# Side-chain swaps in an antibody Fv against a DUF3795 domain-containing protein

The site on this DUF3795 domain-containing protein mixes lysines and arginines with glutamates across helices and loops. A binder must offset the cost of stripping water from these groups, on a surface where a charge that attracts one residue may repel its neighbor.

Target sequence: MARSRPNPGRQSLIRNSSSSPKTFSQRRFMEEEIISVCGLLCSSCDIMEATTKKEVAQRIVDWFRKEQDQEVNIEDIKCDGCRGDRTMHWSPDCWILKCCVDDRGLDYCNECADFPCQKLIDWSKESKGYAHALERLKELKRNPS

Starting Fv: VH: QVQLQESGPGLVKPSETLSLTCTVSGFPVSRYDNHWVRQAPGKGLEWLGVIDWEGNKFYNTPFTSRLTISVDTSKNQFSLKLSSVTAADTAVYYCARDDDDPLDHWGQGTLVTVSS VL: EIVLTQSPDFQSVTPKEKVTITCRASQSISGNLHWYQQKPDQSPKLLIKHASKLESGIPSRFSGSGSGTDFTLTINSLEAEDAATYYCQQSNIYPLTFGQGTKLEIK

Predicted structure:
Amino acid sequence: MARSRPNPGRQSLIRNSSSSPKTFSQRRFMEEEIISVCGLLCSSCDIMEATTKKEVAQRIVDWFRKEQDQEVNIEDIKCDGCRGDRTMHWSPDCWILKCCVDDRGLDYCNECADFPCQKLIDWSKESKGYAHALERLKELKRNPS
Amino acid sequence: QVQLQESGPGLVKPSETLSLTCTVSGFPVSRYDNHWVRQAPGKGLEWLGVIDWEGNKFYNTPFTSRLTISVDTSKNQFSLKLSSVTAADTAVYYCARDDDDPLDHWGQGTLVTVSS
Amino acid sequence: EIVLTQSPDFQSVTPKEKVTITCRASQSISGNLHWYQQKPDQSPKLLIKHASKLESGIPSRFSGSGSGTDFTLTINSLEAEDAATYYCQQSNIYPLTFGQGTKLEIK
Repeated sequence: MARSRPNPGRQSLIRNSSSSPKTFSQRRFMEEEIISVCGLLCSSCDIMEATTKKEVAQRIVDWFRKEQDQEVNIEDIKCDGCRGDRTMHWSPDCWILKCCVDDRGLDYCNECADFPCQKLIDWSKESKGYAHALERLKELKRNPS
Repeated sequence: QVQLQESGPGLVKPSETLSLTCTVSGFPVSRYDNHWVRQAPGKGLEWLGVIDWEGNKFYNTPFTSRLTISVDTSKNQFSLKLSSVTAADTAVYYCARDDDDPLDHWGQGTLVTVSS
Repeated sequence: EIVLTQSPDFQSVTPKEKVTITCRASQSISGNLHWYQQKPDQSPKLLIKHASKLESGIPSRFSGSGSGTDFTLTINSLEAEDAATYYCQQSNIYPLTFGQGTKLEIK
């Protein structure tokens, strides 16, 4: 059975864990941003943080048990990013990852000639976080720094 | 203390543009997501849209062609413009702050009446 | 778009009794549901965040539960000042949506 992708449940970890700067430029000055192929902010992702911090991983396990009525293996709560070790990725079979990196050899979907493609637009409507991710990629294309 | 306050004309003629400003204090407008919500008299709450801390905007579907939300960081304000108004746009308009998803602080609301 | 359906629409309640209000989402929203209280001529006030977390300054007689599609707001031992309209709101998917409201009155 395919393993459930954790939804961090909220954007709270992104906002609660840092005083985010107003712009991407200010963030780069404060710390290195890591943006996924689909525009998710990996540098603020609790799954990526959990890879090296067991207390964070346990919090995610507890969230799955309590909020989703699911038991997940704490050793599976890990992610090395879309361009890292695929065996260390939370969603190694992600269709966006396969399309962007494996099929087209791109670093980000906004480098694609078809950007934003209809599949990505439809995906962005599945959650608030995905809508923010798509807008982030659009902004980076308009204002490449 | 965290405060939000709506200001703008209380009467707007049909077909014109409704324009409101939310002045915030106790937090930088640029560090939170900031929302507009309205409530027609005797009716429920209707989400209009948001401007996020990155400056991205998301609007409720019926309003995508008429609604503009903007921010002025130097004045610690964000604003609403709703074009081509009709009597159906008569409502109390609220601004609200988003802190980790819930709307934790709301303005007092301002009634806008659309009438000839 | 996610539709939130509250039940009941209206309830007349005796003080000190337990009140239960439900909110059902048309699809799963995980724990991304929040509860607000609105008294006449006032703005909404946040009561419960993320389905079950009590907002600071809200009396402990208020509690929330649920995940997925079925959520409950409970007022344990109703007080007269709790007469208000209560709204649920989901933050999982844009557009953000509210339930139609539940009006509580004191008998």

All structures and binding outcomes described here were predicted by computation, and none was measured in an assay. The prefixes H: and L: mark the binder's heavy and light chains, and target residues carry no prefix. Numbering is sequential along each chain. Each variant was made from, and compared with, the working design, meaning the best one up to that point.

## Variant 1: L:His50Glu and L:Ile93Tyr

L:His50Glu with L:Ile93Tyr was predicted to destabilize the complex. In the starting Fv, L:Ile93 in CDR-L3 rested against Glu126, while L:His50 in CDR-L2 had no consistent partner. The variant could not be placed reliably on the target, leaving the cause unclear.

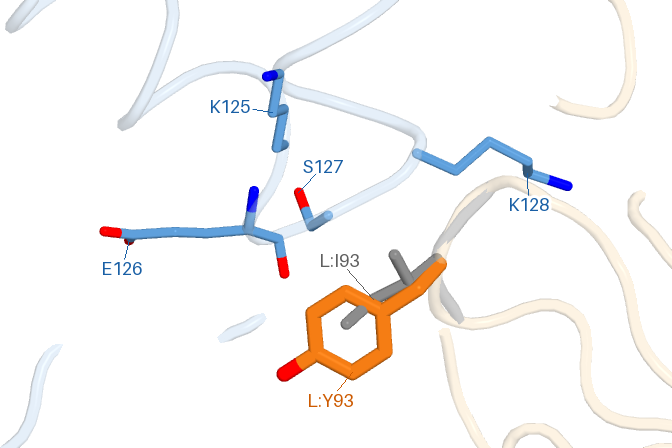
L:Ile93Tyr overlaid on the earlier pose, with the old side chain gray, the new one orange and target residues Lys125 to Lys128 blue. Only one of the repeated predictions is pictured each time, with dashes for its possible hydrogen bonds; the text goes by what most predictions agree on, which may be fewer bonds.

## Variant 2: H:Ser30Asp and H:Glu54Asp

Swapping in H:Ser30Asp and H:Glu54Asp left predicted stability about the same. H:Glu54 in CDR-H2 had formed a salt bridge with Arg136, whereas the shorter aspartate only grazed Phe24 in a shifted pose. Neither residue at H:30 engaged the target steadily. The bridge seemed dispensable in this setting, and the starting Fv remained the working design.

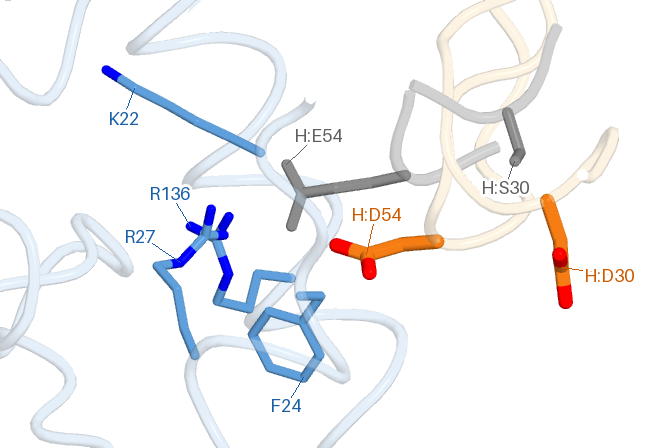
H:Glu54Asp and H:Ser30Asp with Lys22, Phe24, Arg27 and Arg136.

## Variant 3: H:Trp53His and L:Ser30Asn

The pair H:Trp53His and L:Ser30Asn was computed to be favorable. In CDR-L1, L:Asn30 hydrogen-bonded to Gln68, which serine had only brushed. In CDR-H2, histidine gave up the tryptophan's packing against Arg27, and the pose moved. The amide's longer reach may explain the gain, although neither swap was tested alone. Both were carried forward.

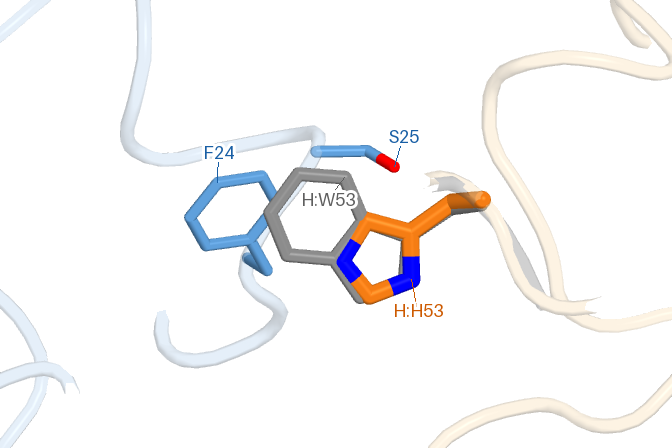
H:Trp53His near Phe24 and Ser25, with the old binder overlaid on the new pose.

## Variant 4: H:Asn56Leu and H:Asp98Glu

Together, H:Asn56Leu and H:Asp98Glu were predicted to stabilize the complex greatly. H:Asn56 in CDR-H2 had lain against Glu135. In an adjusted pose, leucine also covered Arg136 and Glu139, plausibly using the nonpolar stems of these charged side chains. In CDR-H3, the longer H:Glu98 turned a marginal contact with Lys128 into a salt bridge. Either change could have contributed, and both entered the working design.

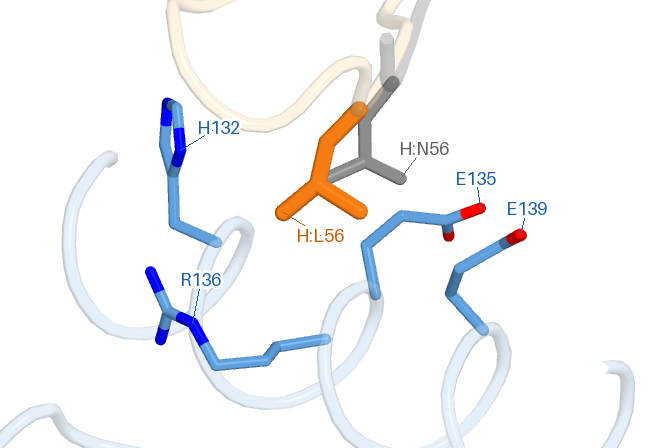
H:Asn56Leu with His132, Glu135, Arg136 and Glu139.

## Variant 5: H:Phe58Met and L:Ile93Glu

H:Phe58Met plus L:Ile93Glu was computed to be strongly unfavorable. Methionine kept the phenylalanine's contacts with Ala131, His132 and Glu135. L:Ile93 had been packing against Ser127, but glutamate merely skimmed Lys125 to Lys128. Elsewhere, H:Glu54 came near the like-charged Glu33. Lost packing and repulsion were both plausible costs.

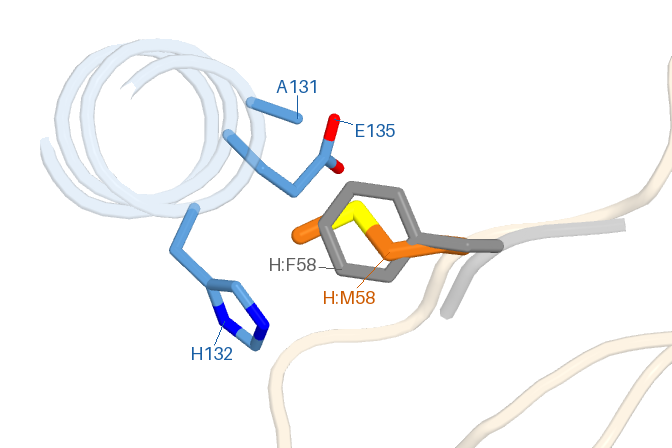
H:Phe58Met with Ala131, His132 and Glu135.

## Variant 6: H:Glu98Pro and L:Ser52Ile

Introducing H:Glu98Pro and L:Ser52Ile was predicted to destabilize the complex. Proline removed the salt bridge to Lys128 and may also have constrained the CDR-H3 backbone. L:Ile52 gained only a glancing contact with Lys66, apparently too little to compensate.

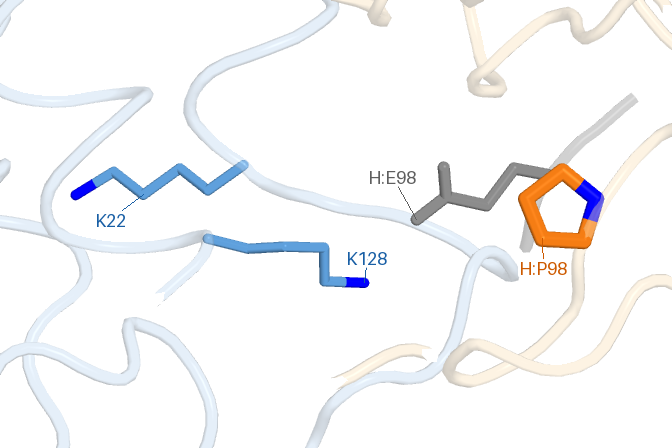
H:Glu98Pro with Lys22 and Lys128.

## Variant 7: H:His53Trp and L:Lys53Thr

For H:His53Trp with L:Lys53Thr, the computed effect was favorable. Histidine had scarcely reached Lys22, whereas tryptophan lay against Arg28 and Leu41. These partners differed from Arg27 in the starting Fv, suggesting that the large ring's value depended on the pose. Position L:53 had no lasting contact before or after, though an indirect effect of removing its charge remained possible. Both swaps were kept.

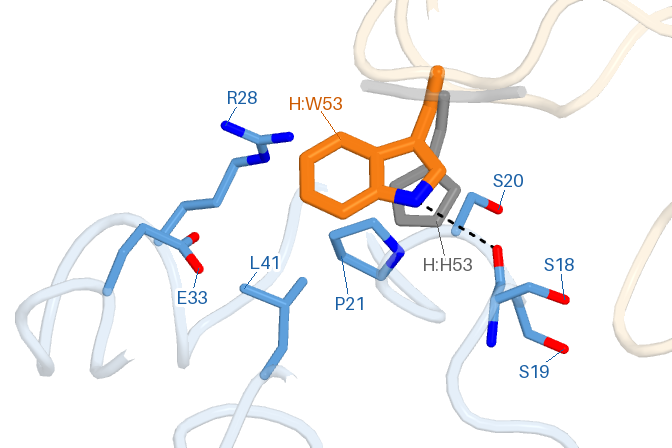
H:His53Trp with Ser18 to Pro21, Arg28, Glu33 and Leu41.

## Variant 8: H:Trp53Ser and H:Leu56Asp

H:Trp53Ser and H:Leu56Asp were predicted to destabilize the complex severely. Serine lost the packing against Arg28 and Leu41. Aspartate still touched Glu135, but brought negative charge close to both it and Glu139, where repulsion was likely. As the pose shifted, L:Ile93 picked up Glu126 and L:Gly31 lost its backbone hydrogen bond to Glu67.

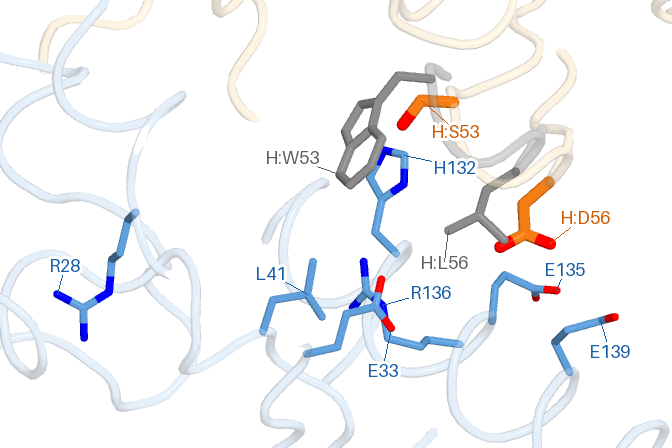
H:Trp53Ser and H:Leu56Asp with target residues including Arg28, Leu41, Glu135 and Glu139.

## Variant 9: H:Arg31Ile and L:Tyr94Gln

Combining H:Arg31Ile with L:Tyr94Gln was computed to be highly unfavorable. H:Arg31 in CDR-H1 had leaned on Phe24, despite the nearby positive charge of Arg28. L:Tyr94 had nestled against Lys128, Ala131 and His132 and hydrogen-bonded to that histidine. No dependable pose emerged, so loss of the aromatic ring was only a suspected cause.

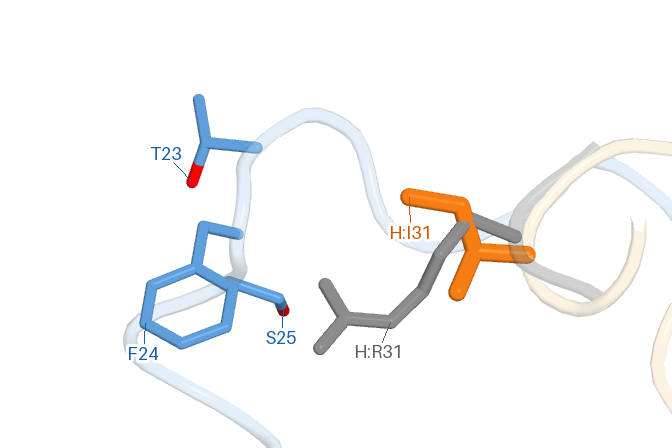
H:Arg31Ile overlaid on the earlier pose beside Thr23, Phe24 and Ser25.

## Variant 10: H:Glu54Met and H:Phe58Trp

With H:Glu54Met and H:Phe58Trp, a large destabilization was predicted. Methionine could not replace the salt bridge from H:Glu54 to Arg136, and tryptophan may have been too bulky for the phenylalanine's place against Ala131, His132 and Glu135. The modelled arrangement was too uncertain to confirm either explanation.

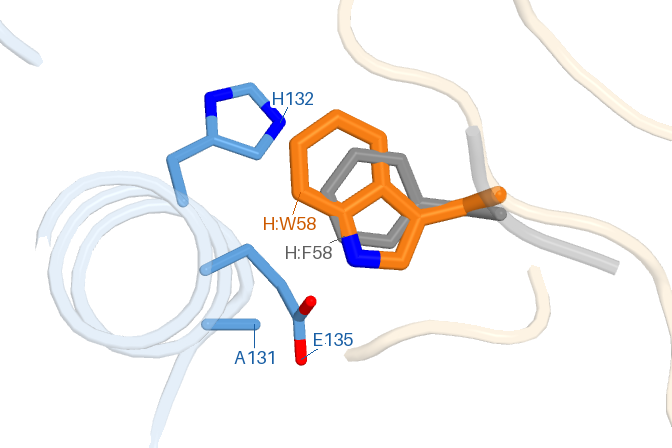
H:Phe58Trp with Ala131, His132 and Glu135.

## Variant 11: H:Phe58Tyr and H:Asp100Tyr

The swaps H:Phe58Tyr and H:Asp100Tyr were computed to be very unfavorable. The Fv adopted a different pose, in which H:Tyr58 packed against and hydrogen-bonded to His132 but left Ala131 and Glu135. H:Asp100 in CDR-H3 had made a salt bridge and packing contact with Arg15, while its replacement lay against Gly9. The new hydrogen bond apparently did not repay these losses.

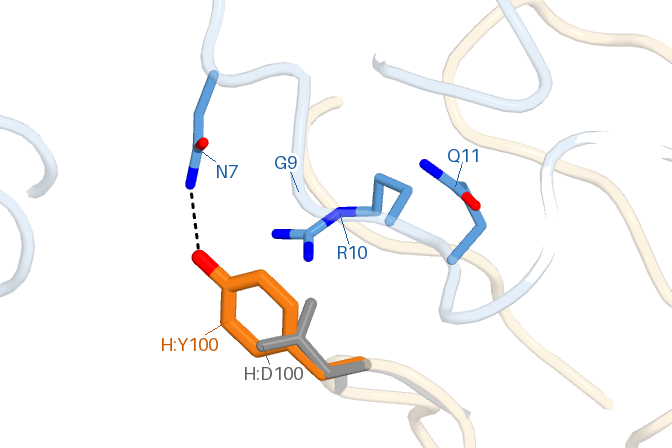
H:Asp100Tyr near Asn7, Gly9, Arg10 and Gln11, with the old binder overlaid on the new pose.

## Variant 12: H:Asp100Tyr and L:Leu96Asn

Paired with L:Leu96Asn, H:Asp100Tyr was predicted to destabilize the complex. Tyrosine rested on Arg15 and Ser17 but lacked the charge for a salt bridge. L:Asn96 lost the leucine's faint contact with Lys128, and L:Tyr94 came away from Ala131. Both variants carrying H:Tyr100 thus fared poorly, consistent with a preference for an acid beside Arg15.

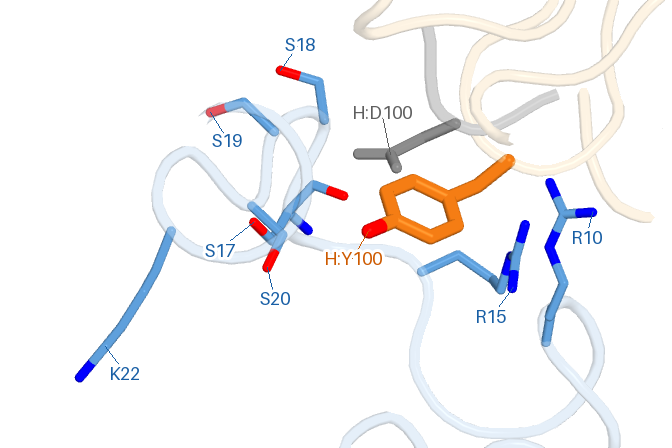
H:Asp100Tyr with Arg10, Arg15, Ser17 to Ser20 and Lys22.

## Variant 13: L:Ser52Lys and L:Tyr94Asp

L:Ser52Lys with L:Tyr94Asp was computed to be strongly unfavorable. Aspartate removed the ring that had covered Lys128, Ala131 and His132, and lysine put positive charge at a position that had lightly touched Lys66. Either could have hurt, but the variant yielded no trustworthy structure in which to check.

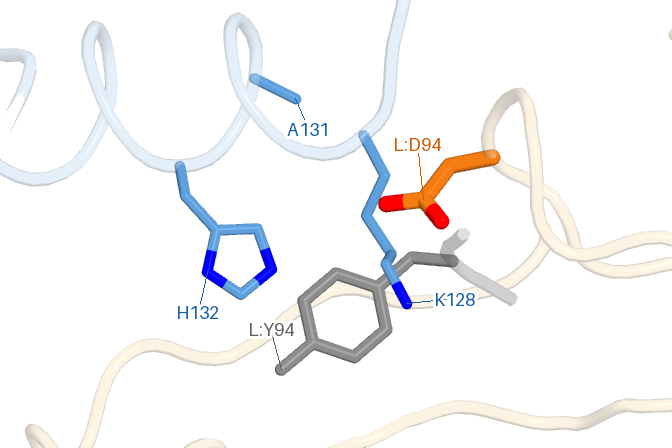
L:Tyr94Asp with Lys128, Ala131 and His132.

## Variant 14: L:Asn30Lys and L:Tyr94Trp

L:Asn30Lys and L:Tyr94Trp were predicted to destabilize the complex markedly. Lysine forfeited the hydrogen bond to Gln68. Tryptophan stayed against Lys128 and His132 but lost the Ala131 contact and the hydrogen bond to His132, hinting that an aromatic ring alone was insufficient. The altered pose also undid the packing of H:Asp52 against His132, broke the bond from L:Gly31 to Glu67 and brought H:Glu54 near Glu33.

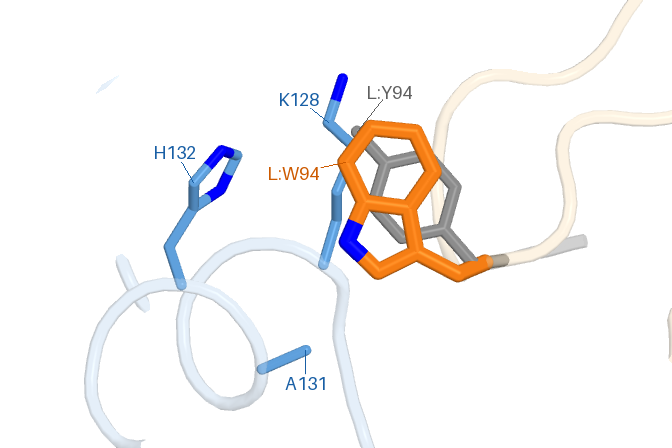
L:Tyr94Trp with Lys128, Ala131 and His132.

## Variant 15: H:Trp53His and H:Leu56Arg

For H:Trp53His plus H:Leu56Arg, the computed effect was highly unfavorable. Histidine relinquished Arg28 and Leu41. Arginine formed a salt bridge with Glu139 and lay along Glu135 and Arg136, but the latter's like charge probably opposed it. The pose moved, L:Ile93 met Glu126, H:Glu54 approached Glu33, and the CDR-L1 hydrogen bonds to Glu67 and Gln68 disappeared.

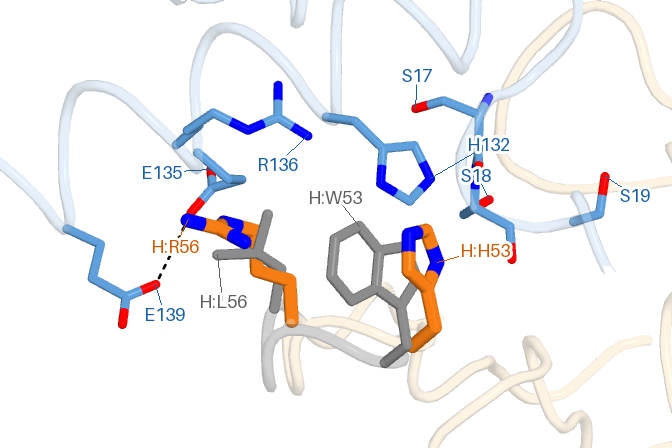
H:Leu56Arg and H:Trp53His with Ser17 to Ser19, His132, Glu135, Arg136 and Glu139.

## Variant 16: H:Arg31Ser and H:Phe58Ile

H:Arg31Ser with H:Phe58Ile was computed to be roughly neutral. Isoleucine preserved the packing against Ala131, His132 and Glu135. Serine gave up Phe24 but removed a like charge near Arg28. In the shifted pose, H:Tyr32 met Pro21 and L:Ser91 gained a backbone hydrogen bond to Lys128. Conversely, H:Trp53 left Arg28, H:Glu54 neared Glu33, and CDR-L1 lost its bonds to Glu67 and Gln68. Gains and losses appeared to cancel, and neither swap was kept.

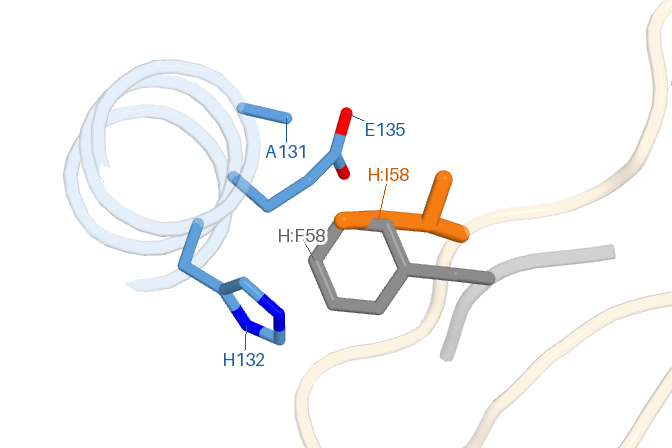
H:Phe58Ile with Ala131, His132 and Glu135.

## The final design

Variant 7 was the best overall, with a complex predicted to be far more stable than that of the starting Fv. It carried H:Asn56Leu, H:Asp98Glu, L:Ser30Asn and L:Lys53Thr, with H:Trp53 restored, and its interface was modelled with confidence.

Final Fv: VH: QVQLQESGPGLVKPSETLSLTCTVSGFPVSRYDNHWVRQAPGKGLEWLGVIDWEGLKFYNTPFTSRLTISVDTSKNQFSLKLSSVTAADTAVYYCAREDDDPLDHWGQGTLVTVSS VL: EIVLTQSPDFQSVTPKEKVTITCRASQSINGNLHWYQQKPDQSPKLLIKHASTLESGIPSRFSGSGSGTDFTLTINSLEAEDAATYYCQQSNIYPLTFGQGTKLEIK

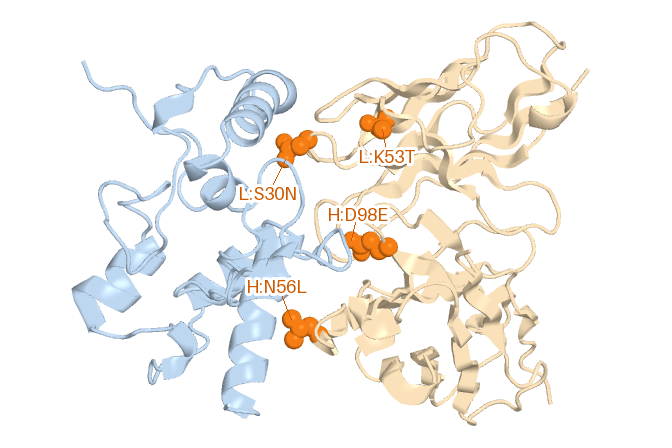
The final complex, with the target pale blue, the binder pale orange and side chains that differ from the start as orange spheres.

## What the target wants from a binder

The predictions favored acids facing the target's basic residues: H:Glu98 and H:Asp101 at Lys128, H:Asp100 at Arg15 and, less decisively, H:Glu54 at Arg136. Along the helix bearing His132, they favored a tyrosine at L:94 that both packed and hydrogen-bonded, an uncharged leucine at H:56, and phenylalanine or possibly isoleucine at H:58. Elsewhere, a large ring at H:53 suited Arg28 and Leu41 in the final pose, and an amide at L:30 suited Gln68. H:Asp52, L:Gly31, L:Ser67 and L:Asn92 supplied further hydrogen bonds but, like H:Asp101, were never varied.

The predictions disfavored either charge at H:56, loss of the CDR-H3 acids, and every tested replacement of L:Ile93 or L:Tyr94. Variants with methionine, tyrosine or tryptophan at H:58 also fared badly. Because all swaps came in pairs, each of these preferences remained an inference.